# Reading a nanobody interface with a DinB family protein, swap by swap

Our target is a DinB family protein from Gammaproteobacteria, possibly one domain of a larger chain. The binder is a nanobody of 120 residues. Every structure and binding effect described here comes from computation, and none has been measured.

Target sequence: MISQEYCQKLAVYHSLMNQQLYSACEKLSDNERKEDNKLFFKSIHGTLNHLLFGDIAWLSRFLQKENEIPDIGQELYSDYYDLWQARKEWDQKLLDWSATVEHEWLASDFTFTSKVDQSTRTRPAWLLVSHLFNHGTHHRGQLTTILSQYDIDYGVTDIPFLIVE

Starting binder: QVQLQESGGGLVQPGGSLRLSCAASGLIDPFDIMSWYRQAPGKERELVATTYIVSPLTQYADSVKGRFTISRDNAKNTVSLQMNSLKPEDTAVYYCNLFRTSHRGIYEYWGQGTQVTVSS

Structure prediction before any mutation:
Amino acid sequence: MISQEYCQKLAVYHSLMNQQLYSACEKLSDNERKEDNKLFFKSIHGTLNHLLFGDIAWLSRFLQKENEIPDIGQELYSDYYDLWQARKEWDQKLLDWSATVEHEWLASDFTFTSKVDQSTRTRPAWLLVSHLFNHGTHHRGQLTTILSQYDIDYGVTDIPFLIVE
Amino acid sequence: QVQLQESGGGLVQPGGSLRLSCAASGLIDPFDIMSWYRQAPGKERELVATTYIVSPLTQYADSVKGRFTISRDNAKNTVSLQMNSLKPEDTAVYYCNLFRTSHRGIYEYWGQGTQVTVSS
């Protein structure tokens, strides 16, 4: 089971890594970001949209606002800078949430409706929070591979070097 | 390659304020991390505050939260530490630190330090 401190530190890491990747991806043209790189979500831009959607979905569930989750499969933002602005706003929401999450809630069971098949599922809350961070790291890893192929620097990815405290 | 110079230290009474400044002589990289550390006599150097170039995020040691504020001036290549409600236990040499990160490696740079003394 993960702790309150784990959530706080990983929310910081998550936000920093997102800003590093958007800053690195800014060095590409819009056409390059939208080019099909054969990623699961096709392009860099598609993957960035999916990362944001995943965070919106999970954080909205944790905030008891599941009815506000966008439809699955829809591109959230076609404009890179609109997408980046939304990324910043949702990272701040995640940071704010992580500052108040309680141990008893993390230890509890959480019930949600899957956007994929509309089924209801119950899982430990701490595991779903862990999934949010792991999902972020998974897809960011796909992007750092493409950035390396472009010879674009995206900063350090290791938690101990980004989280200094 | 990067040189850091601290300024603004001095003697102040308890409850007073000081503003430290750190000037960087080289270009600041988007992935740089800048911090203030301090070292009191006979103690280990400890982190005080951190700022990131890529993000407005800041982090603070628990002992200074609510009293100290780290900030950047990108036009002047400076990082500042506003220190309010100073206490005798804040007495230390304060060091500016720059952590230059890339996906290929890390370099670390330190200033020479500036003395802060909080005393009646």

The site combines helical target residues, including Leu16, Gln19, Gln20, Phe161 and Leu162, with loop residues such as Asp153, Tyr154, Gly155, Val156 and Val164. Numbering runs sequentially along each chain, without antibody conventions. Each variant is built on the best design so far and compared with it.

## F31H/T50Y/Y52F/F99V

Q: Would F31H/T50Y/Y52F/F99V be a gain or a loss for predicted binding?

A: A large loss, with no reliable placement of the binder. In the starting design, binder Phe31 in CDR1 lies against target Gln20, Asp153, Tyr154 and Gly155. In CDR2, Tyr52 packs against target Leu16 and hydrogen-bonds to the Leu162 backbone, a bond phenylalanine's side chain cannot make. Binder Thr50 and Phe99 meet target Val164 and Phe161, respectively. We cannot tell which disturbance matters most.

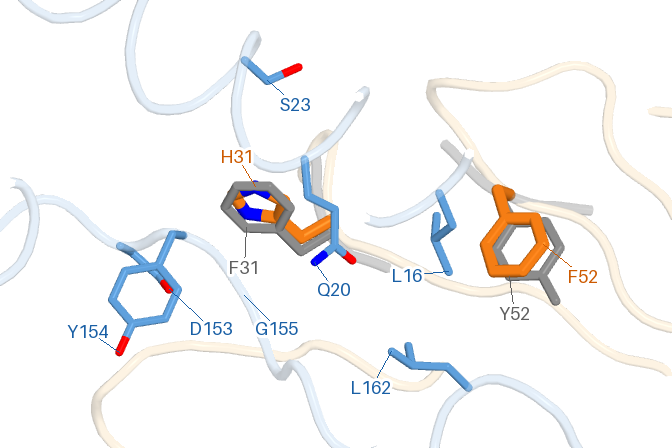
F31H and Y52F near target Leu16, Gln20, Tyr154 and Leu162, with old side chains gray, new ones orange and target residues blue. In every panel, a dashed line is a polar contact in that particular model; some don't hold up in repeat predictions, and the text doesn't count them.

## F31N/S55T/L57G/S102T

Q: With F31N/S55T/L57G/S102T, would the modelled binder hold on more firmly?

A: No, far less firmly, and its pose is uncertain. Binder Ser55 and Ser102 only graze the target beforehand. Losing the Phe31 ring and the Leu57 side chain, which rests on target Leu16, seems the likelier cost, although neither swap is isolated.

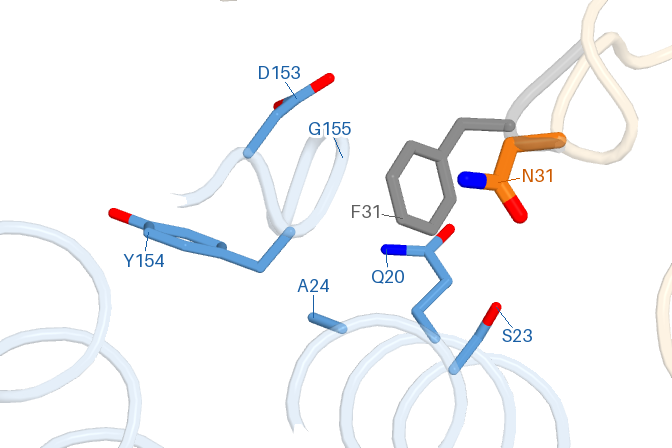
F31N, with the variant laid onto the earlier pose, near target Gln20, Asp153 and Tyr154.

## F31I/Y52V/F99V/I106V

Q: Is F31I/Y52V/F99V/I106V expected to make this a weaker binder?

A: Yes, much weaker, with no trustworthy pose. The new side chains are all hydrophobic but smaller. Binder Phe99 and Ile106 in CDR3 both cover target Phe161 beforehand, so shrinking them along with the rings at 31 and 52 may leave gaps across the interface.

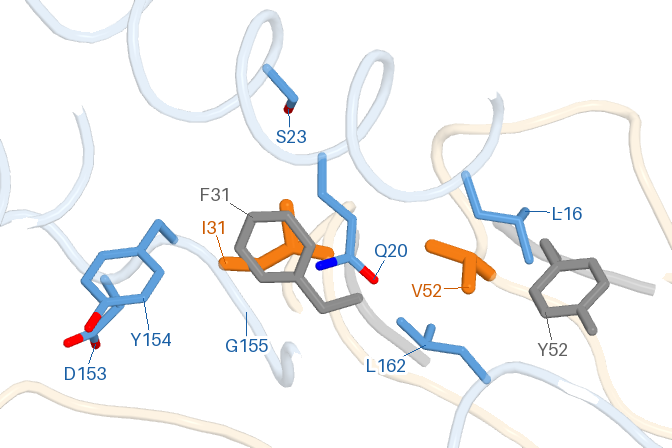
F31I and Y52V near target Leu16, Gln20, Tyr154 and Leu162.

## L57I

Q: Suppose we introduce L57I. What happens to predicted binding?

A: It increases. Binder Leu57 in CDR2 packs against target Leu16, while isoleucine keeps that contact and also reaches Val12. The side chains are equal in size, so branching nearer the backbone probably suits this hydrophobic helix face. L57I is carried forward.

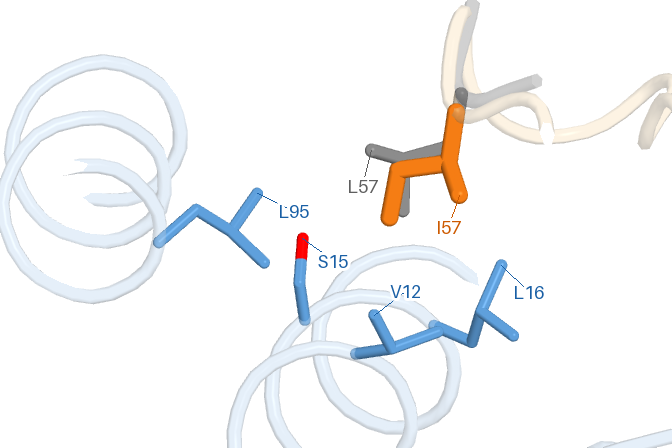
L57I beside target Val12, Ser15, Leu16 and Leu95.

## F31M

Q: In the model's view, is F31M a gain or a loss for binding?

A: A large loss. Binder Met31 still meets target Gln20, Tyr154 and Gly155, but gives up Asp153 and touches Ser23 and Ala24. Elsewhere, binder Val54 loses target Gln20, and binder His103 loses its packing on target Tyr154. This lone swap suggests that a flexible chain supports the junction of helix and loop less well than phenylalanine's rigid ring.

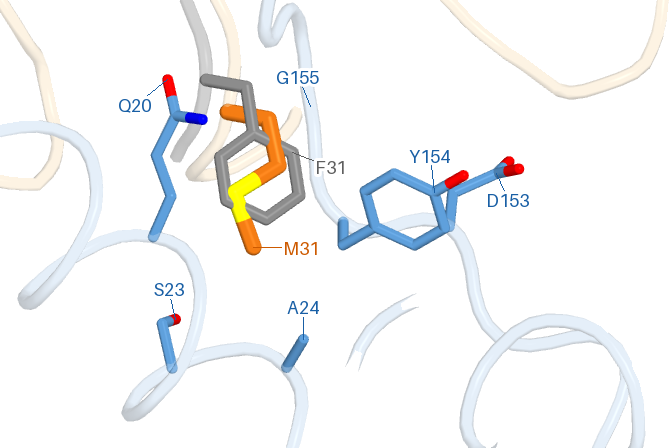
F31M among target Gln20, Ser23, Ala24, Asp153 and Tyr154.

## F31W/I33L/V54T/S55G

Q: Would F31W/I33L/V54T/S55G raise or lower predicted binding?

A: Lower it sharply, leaving the pose unresolved. Tryptophan enlarges the ring at binder position 31, leucine reshapes Ile33 where it meets target Leu162, and threonine adds polarity where Val54 meets target Gln19 and Gln20. Glycine may also loosen CDR2. Any of these could contribute.

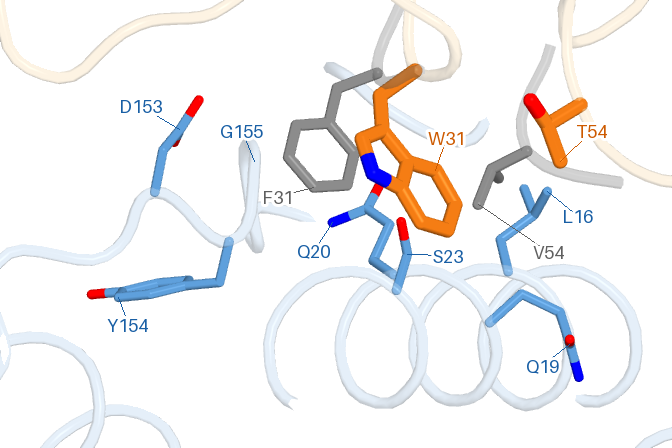
F31W and V54T, with the variant laid onto the earlier pose, near target Gln19, Gln20 and Tyr154.

## F31V/F99W

Q: Would F31V/F99W give the binder a firmer predicted hold?

A: No, a far weaker one. Binder Val31 retains target Tyr154 and Gly155 but loses Gln20 and Asp153. Trp99 still lies on target Phe161, yet binder Ile106 leaves that residue and Ile33 leaves target Leu162. New contacts, including a hydrogen bond from binder Gln59 to the target Val164 backbone, apparently fail to compensate.

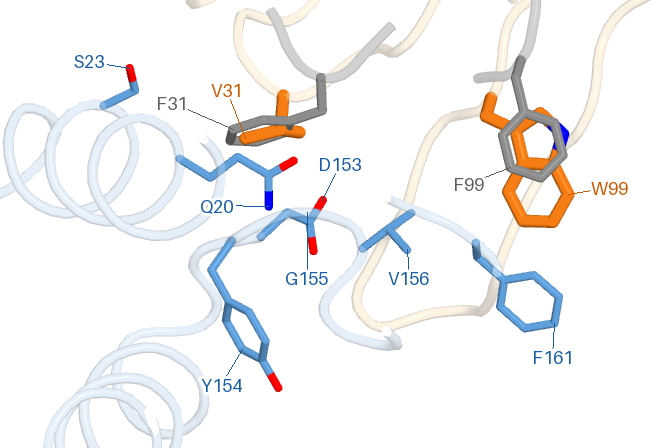
F31V and F99W near target Gln20, Tyr154, Gly155 and Phe161.

## Y52D/I57V/F99N/H103F

Q: Does Y52D/I57V/F99N/H103F weaken computed binding?

A: Yes, greatly, and no dependable pose emerges. Beforehand, binder His103 in CDR3 hydrogen-bonds to target Asp153 through both side chain and backbone, and its backbone pairs with that of Gly155. Phenylalanine cannot supply the side-chain bond. The other swaps shrink side chains or turn them polar beside hydrophobic target residues, so the cost may be shared.

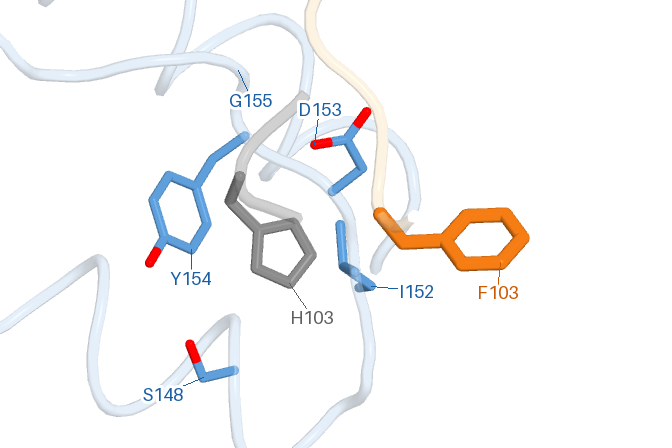
H103F, with the variant laid onto the earlier pose, near target Asp153, Tyr154 and Gly155.

## F31T/F99W

Q: Now take F31T/F99W. What is binding expected to do?

A: It falls steeply. Binder Thr31 reaches only target Gly155, while Trp99 keeps Phe161 and Ser102 gains a hydrogen bond to target Asp153. The lost packing at position 31 is a plausible cause, though F99W is never tested alone.

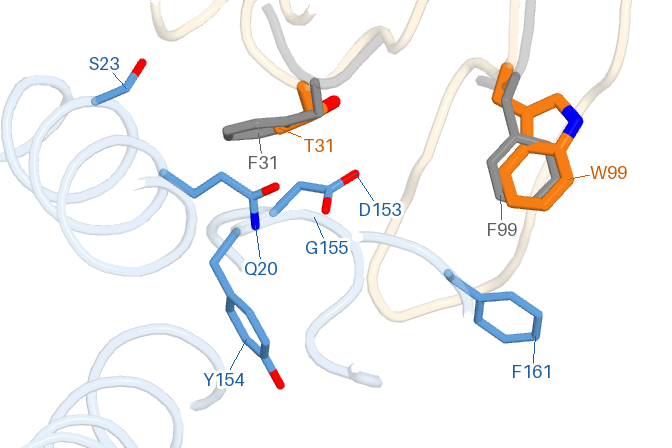
F31T and F99W near target Asp153, Gly155 and Phe161.

## F31H/S102R

Q: Would you call F31H/S102R a predicted gain or loss?

A: A large loss. Binder His31 hydrogen-bonds to the target Gln20 backbone, and Arg102 forms a salt bridge with target Asp153. However, position 31 no longer packs on Asp153, binder Ile33 loses target Leu162, and His103 loses target Tyr154. Polar bonds must repay the cost of displacing water, and here they may not offset the disturbed packing.

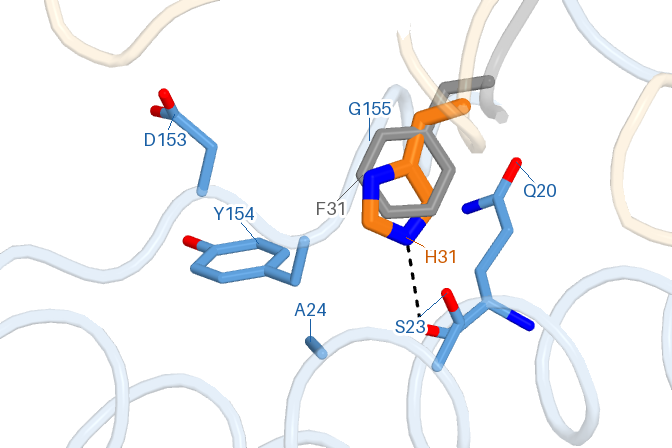
F31H among target Gln20, Ala24, Tyr154 and Gly155.

## F31Y/T50N

Q: Is F31Y/T50N a gain or a loss for modelled binding?

A: A large loss. Binder Tyr31 keeps phenylalanine's contacts and adds hydrogen bonds to the backbone of target Ala24 and Asp153. Meanwhile Asn50 only brushes target Val164, where threonine sits snugly, and binder His103 loses target Tyr154. These contacts do not readily explain so large a drop, and either swap could be responsible.

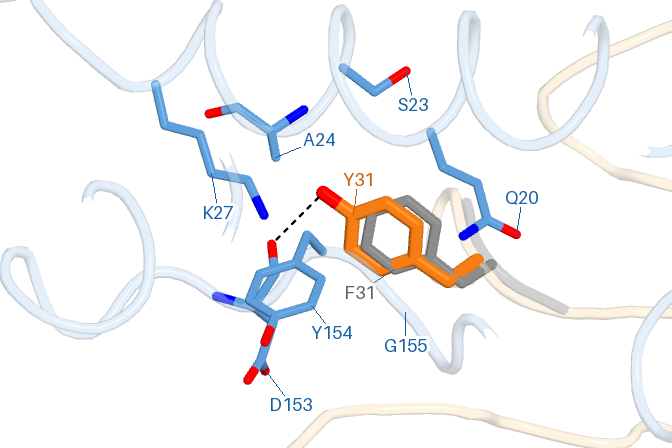
F31Y among target Gln20, Ala24, Asp153 and Tyr154.

## I33Y/S55G/I57S/T101V

Q: With I33Y/S55G/I57S/T101V, is the binder predicted to grip more firmly?

A: No, far less firmly, and its placement is unclear. Tyrosine may crowd target Leu162, while serine removes the hydrophobic bulk facing target Val12 and Leu16. Valine preserves the shape of binder Thr101, which rests on target Val156, but drops its hydroxyl. The effects cannot be separated.

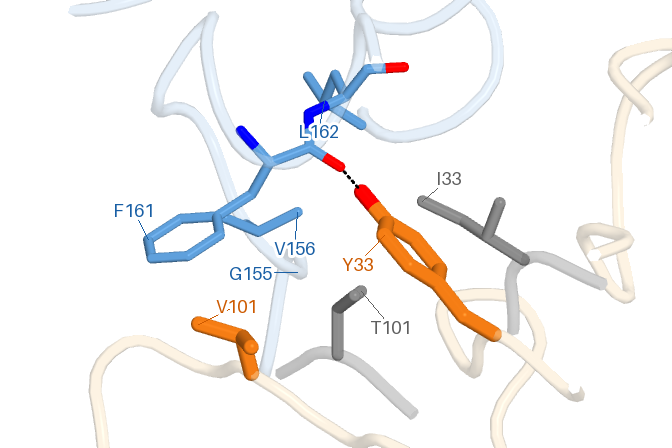
I33Y and T101V near target Gly155, Val156, Phe161 and Leu162.

## P30K/M34I

Q: Does P30K/M34I make for a weaker binder in the prediction?

A: No, a stronger one. Binder Pro30 has no lasting target contact, whereas Lys30 packs against target Ser23. Position 34 stays off the interface with either side chain. The added contact or a subtle reshaping of CDR1 could explain the gain, and both swaps are carried forward.

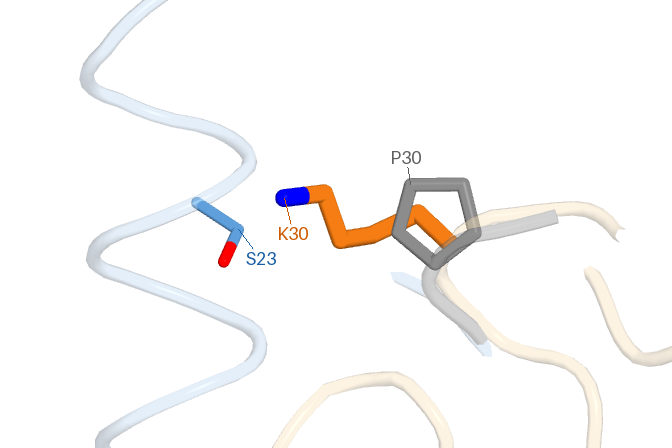
P30K beside target Ser23.

## T58K/F99L/S102T/G105S

Q: Suppose we make T58K/F99L/S102T/G105S. What happens to computed binding?

A: It increases. Binder Thr102 packs against target Asp153, which serine only skims. Position 99 by now just grazes target Phe161, as either phenylalanine or leucine, and positions 58 and 105 make no stable contact. Binder His103 loses its backbone bond with target Gly155, and Arg104 loses its salt bridge to target Asp151. The contacts therefore explain the gain only partly. All four swaps are kept.

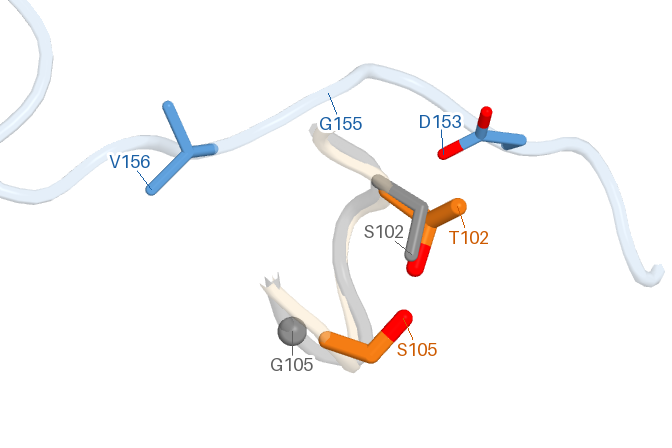
S102T and G105S near target Asp153, Gly155 and Val156.

## D29Y

Q: Does D29Y look like a gain or a loss for predicted binding?

A: Seemingly neither. Binder Asp29 lies near the like charge of target Asp153 in the starting design, but has no persistent contact in the best design so far, so there may be little repulsion to relieve. Tyr29 adds a hydrogen bond to Asp153 without evident benefit, and Asp29 stays.

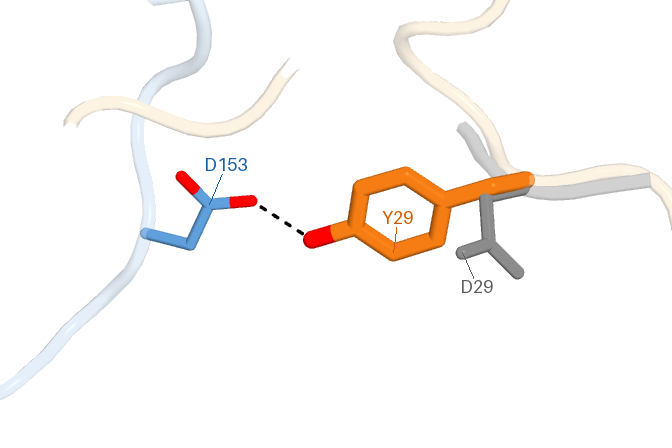
D29Y beside target Asp153.

## F31R/I33K/S35G/V54L

Q: Would F31R/I33K/S35G/V54L be a gain or a loss for expected binding?

A: A large loss, with no convincing pose. Charged, flexible chains replace binder Phe31 and Ile33, and burying such charges is probably costly. Leucine also adds bulk beside target Gln19 and Gln20, while glycine removes a light touch on target Val164. No single swap can be blamed.

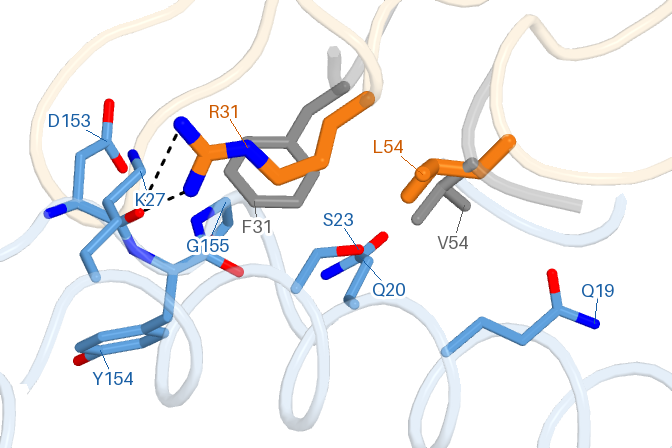
F31R and V54L near target Gln19, Gln20, Asp153 and Tyr154.

## The resulting design

The best design overall carries P30K/M34I/L57I/T58K/F99L/S102T/G105S. It is predicted to bind far better than the start, with a confidently modelled interface.

Final binder: QVQLQESGGGLVQPGGSLRLSCAASGLIDKFDIISWYRQAPGKERELVATTYIVSPIKQYADSVKGRFTISRDNAKNTVSLQMNSLKPEDTAVYYCNLLRTTHRSIYEYWGQGTQVTVSS

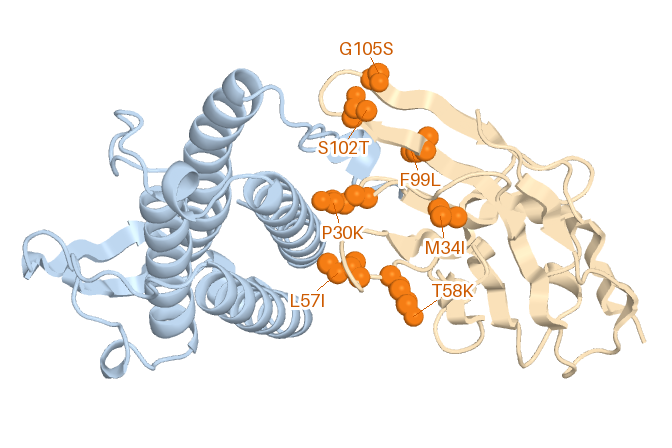
The whole final complex, with the target pale blue, the binder pale orange and side chains that differ from the start as orange spheres.

## What this target wants from a binder

The predictions favor phenylalanine at binder position 31, spanning target Gln20 and the Asp153 to Gly155 loop. Every variant that replaces it fares far worse, although only methionine is tested alone. They also favor isoleucine at 57, which finally rests on target Val12, Leu16 and Leu95.

Around these, the favored design keeps binder Tyr52 for packing on target Leu16 and bonding to the Leu162 backbone, and His103 for hydrogen bonds to target Asp153. Hydrophobic binder side chains fill in the rest: Ile33 on target Leu162, Leu47 on Val164 and Glu165, Val54 on Gln19 and Gln20, and Ile106 on Val156 and Phe161. Binder Lys30, Thr101 and Thr102 add packing on target Ser23, Val156 and Asp153, respectively. Support for these positions is less direct, since none is changed alone.

The predictions argue against disturbing several well-packed side chains at once, and against trading close packing for extra hydrogen bonds or salt bridges. They favor keeping the aromatic anchors and refining the fit around them.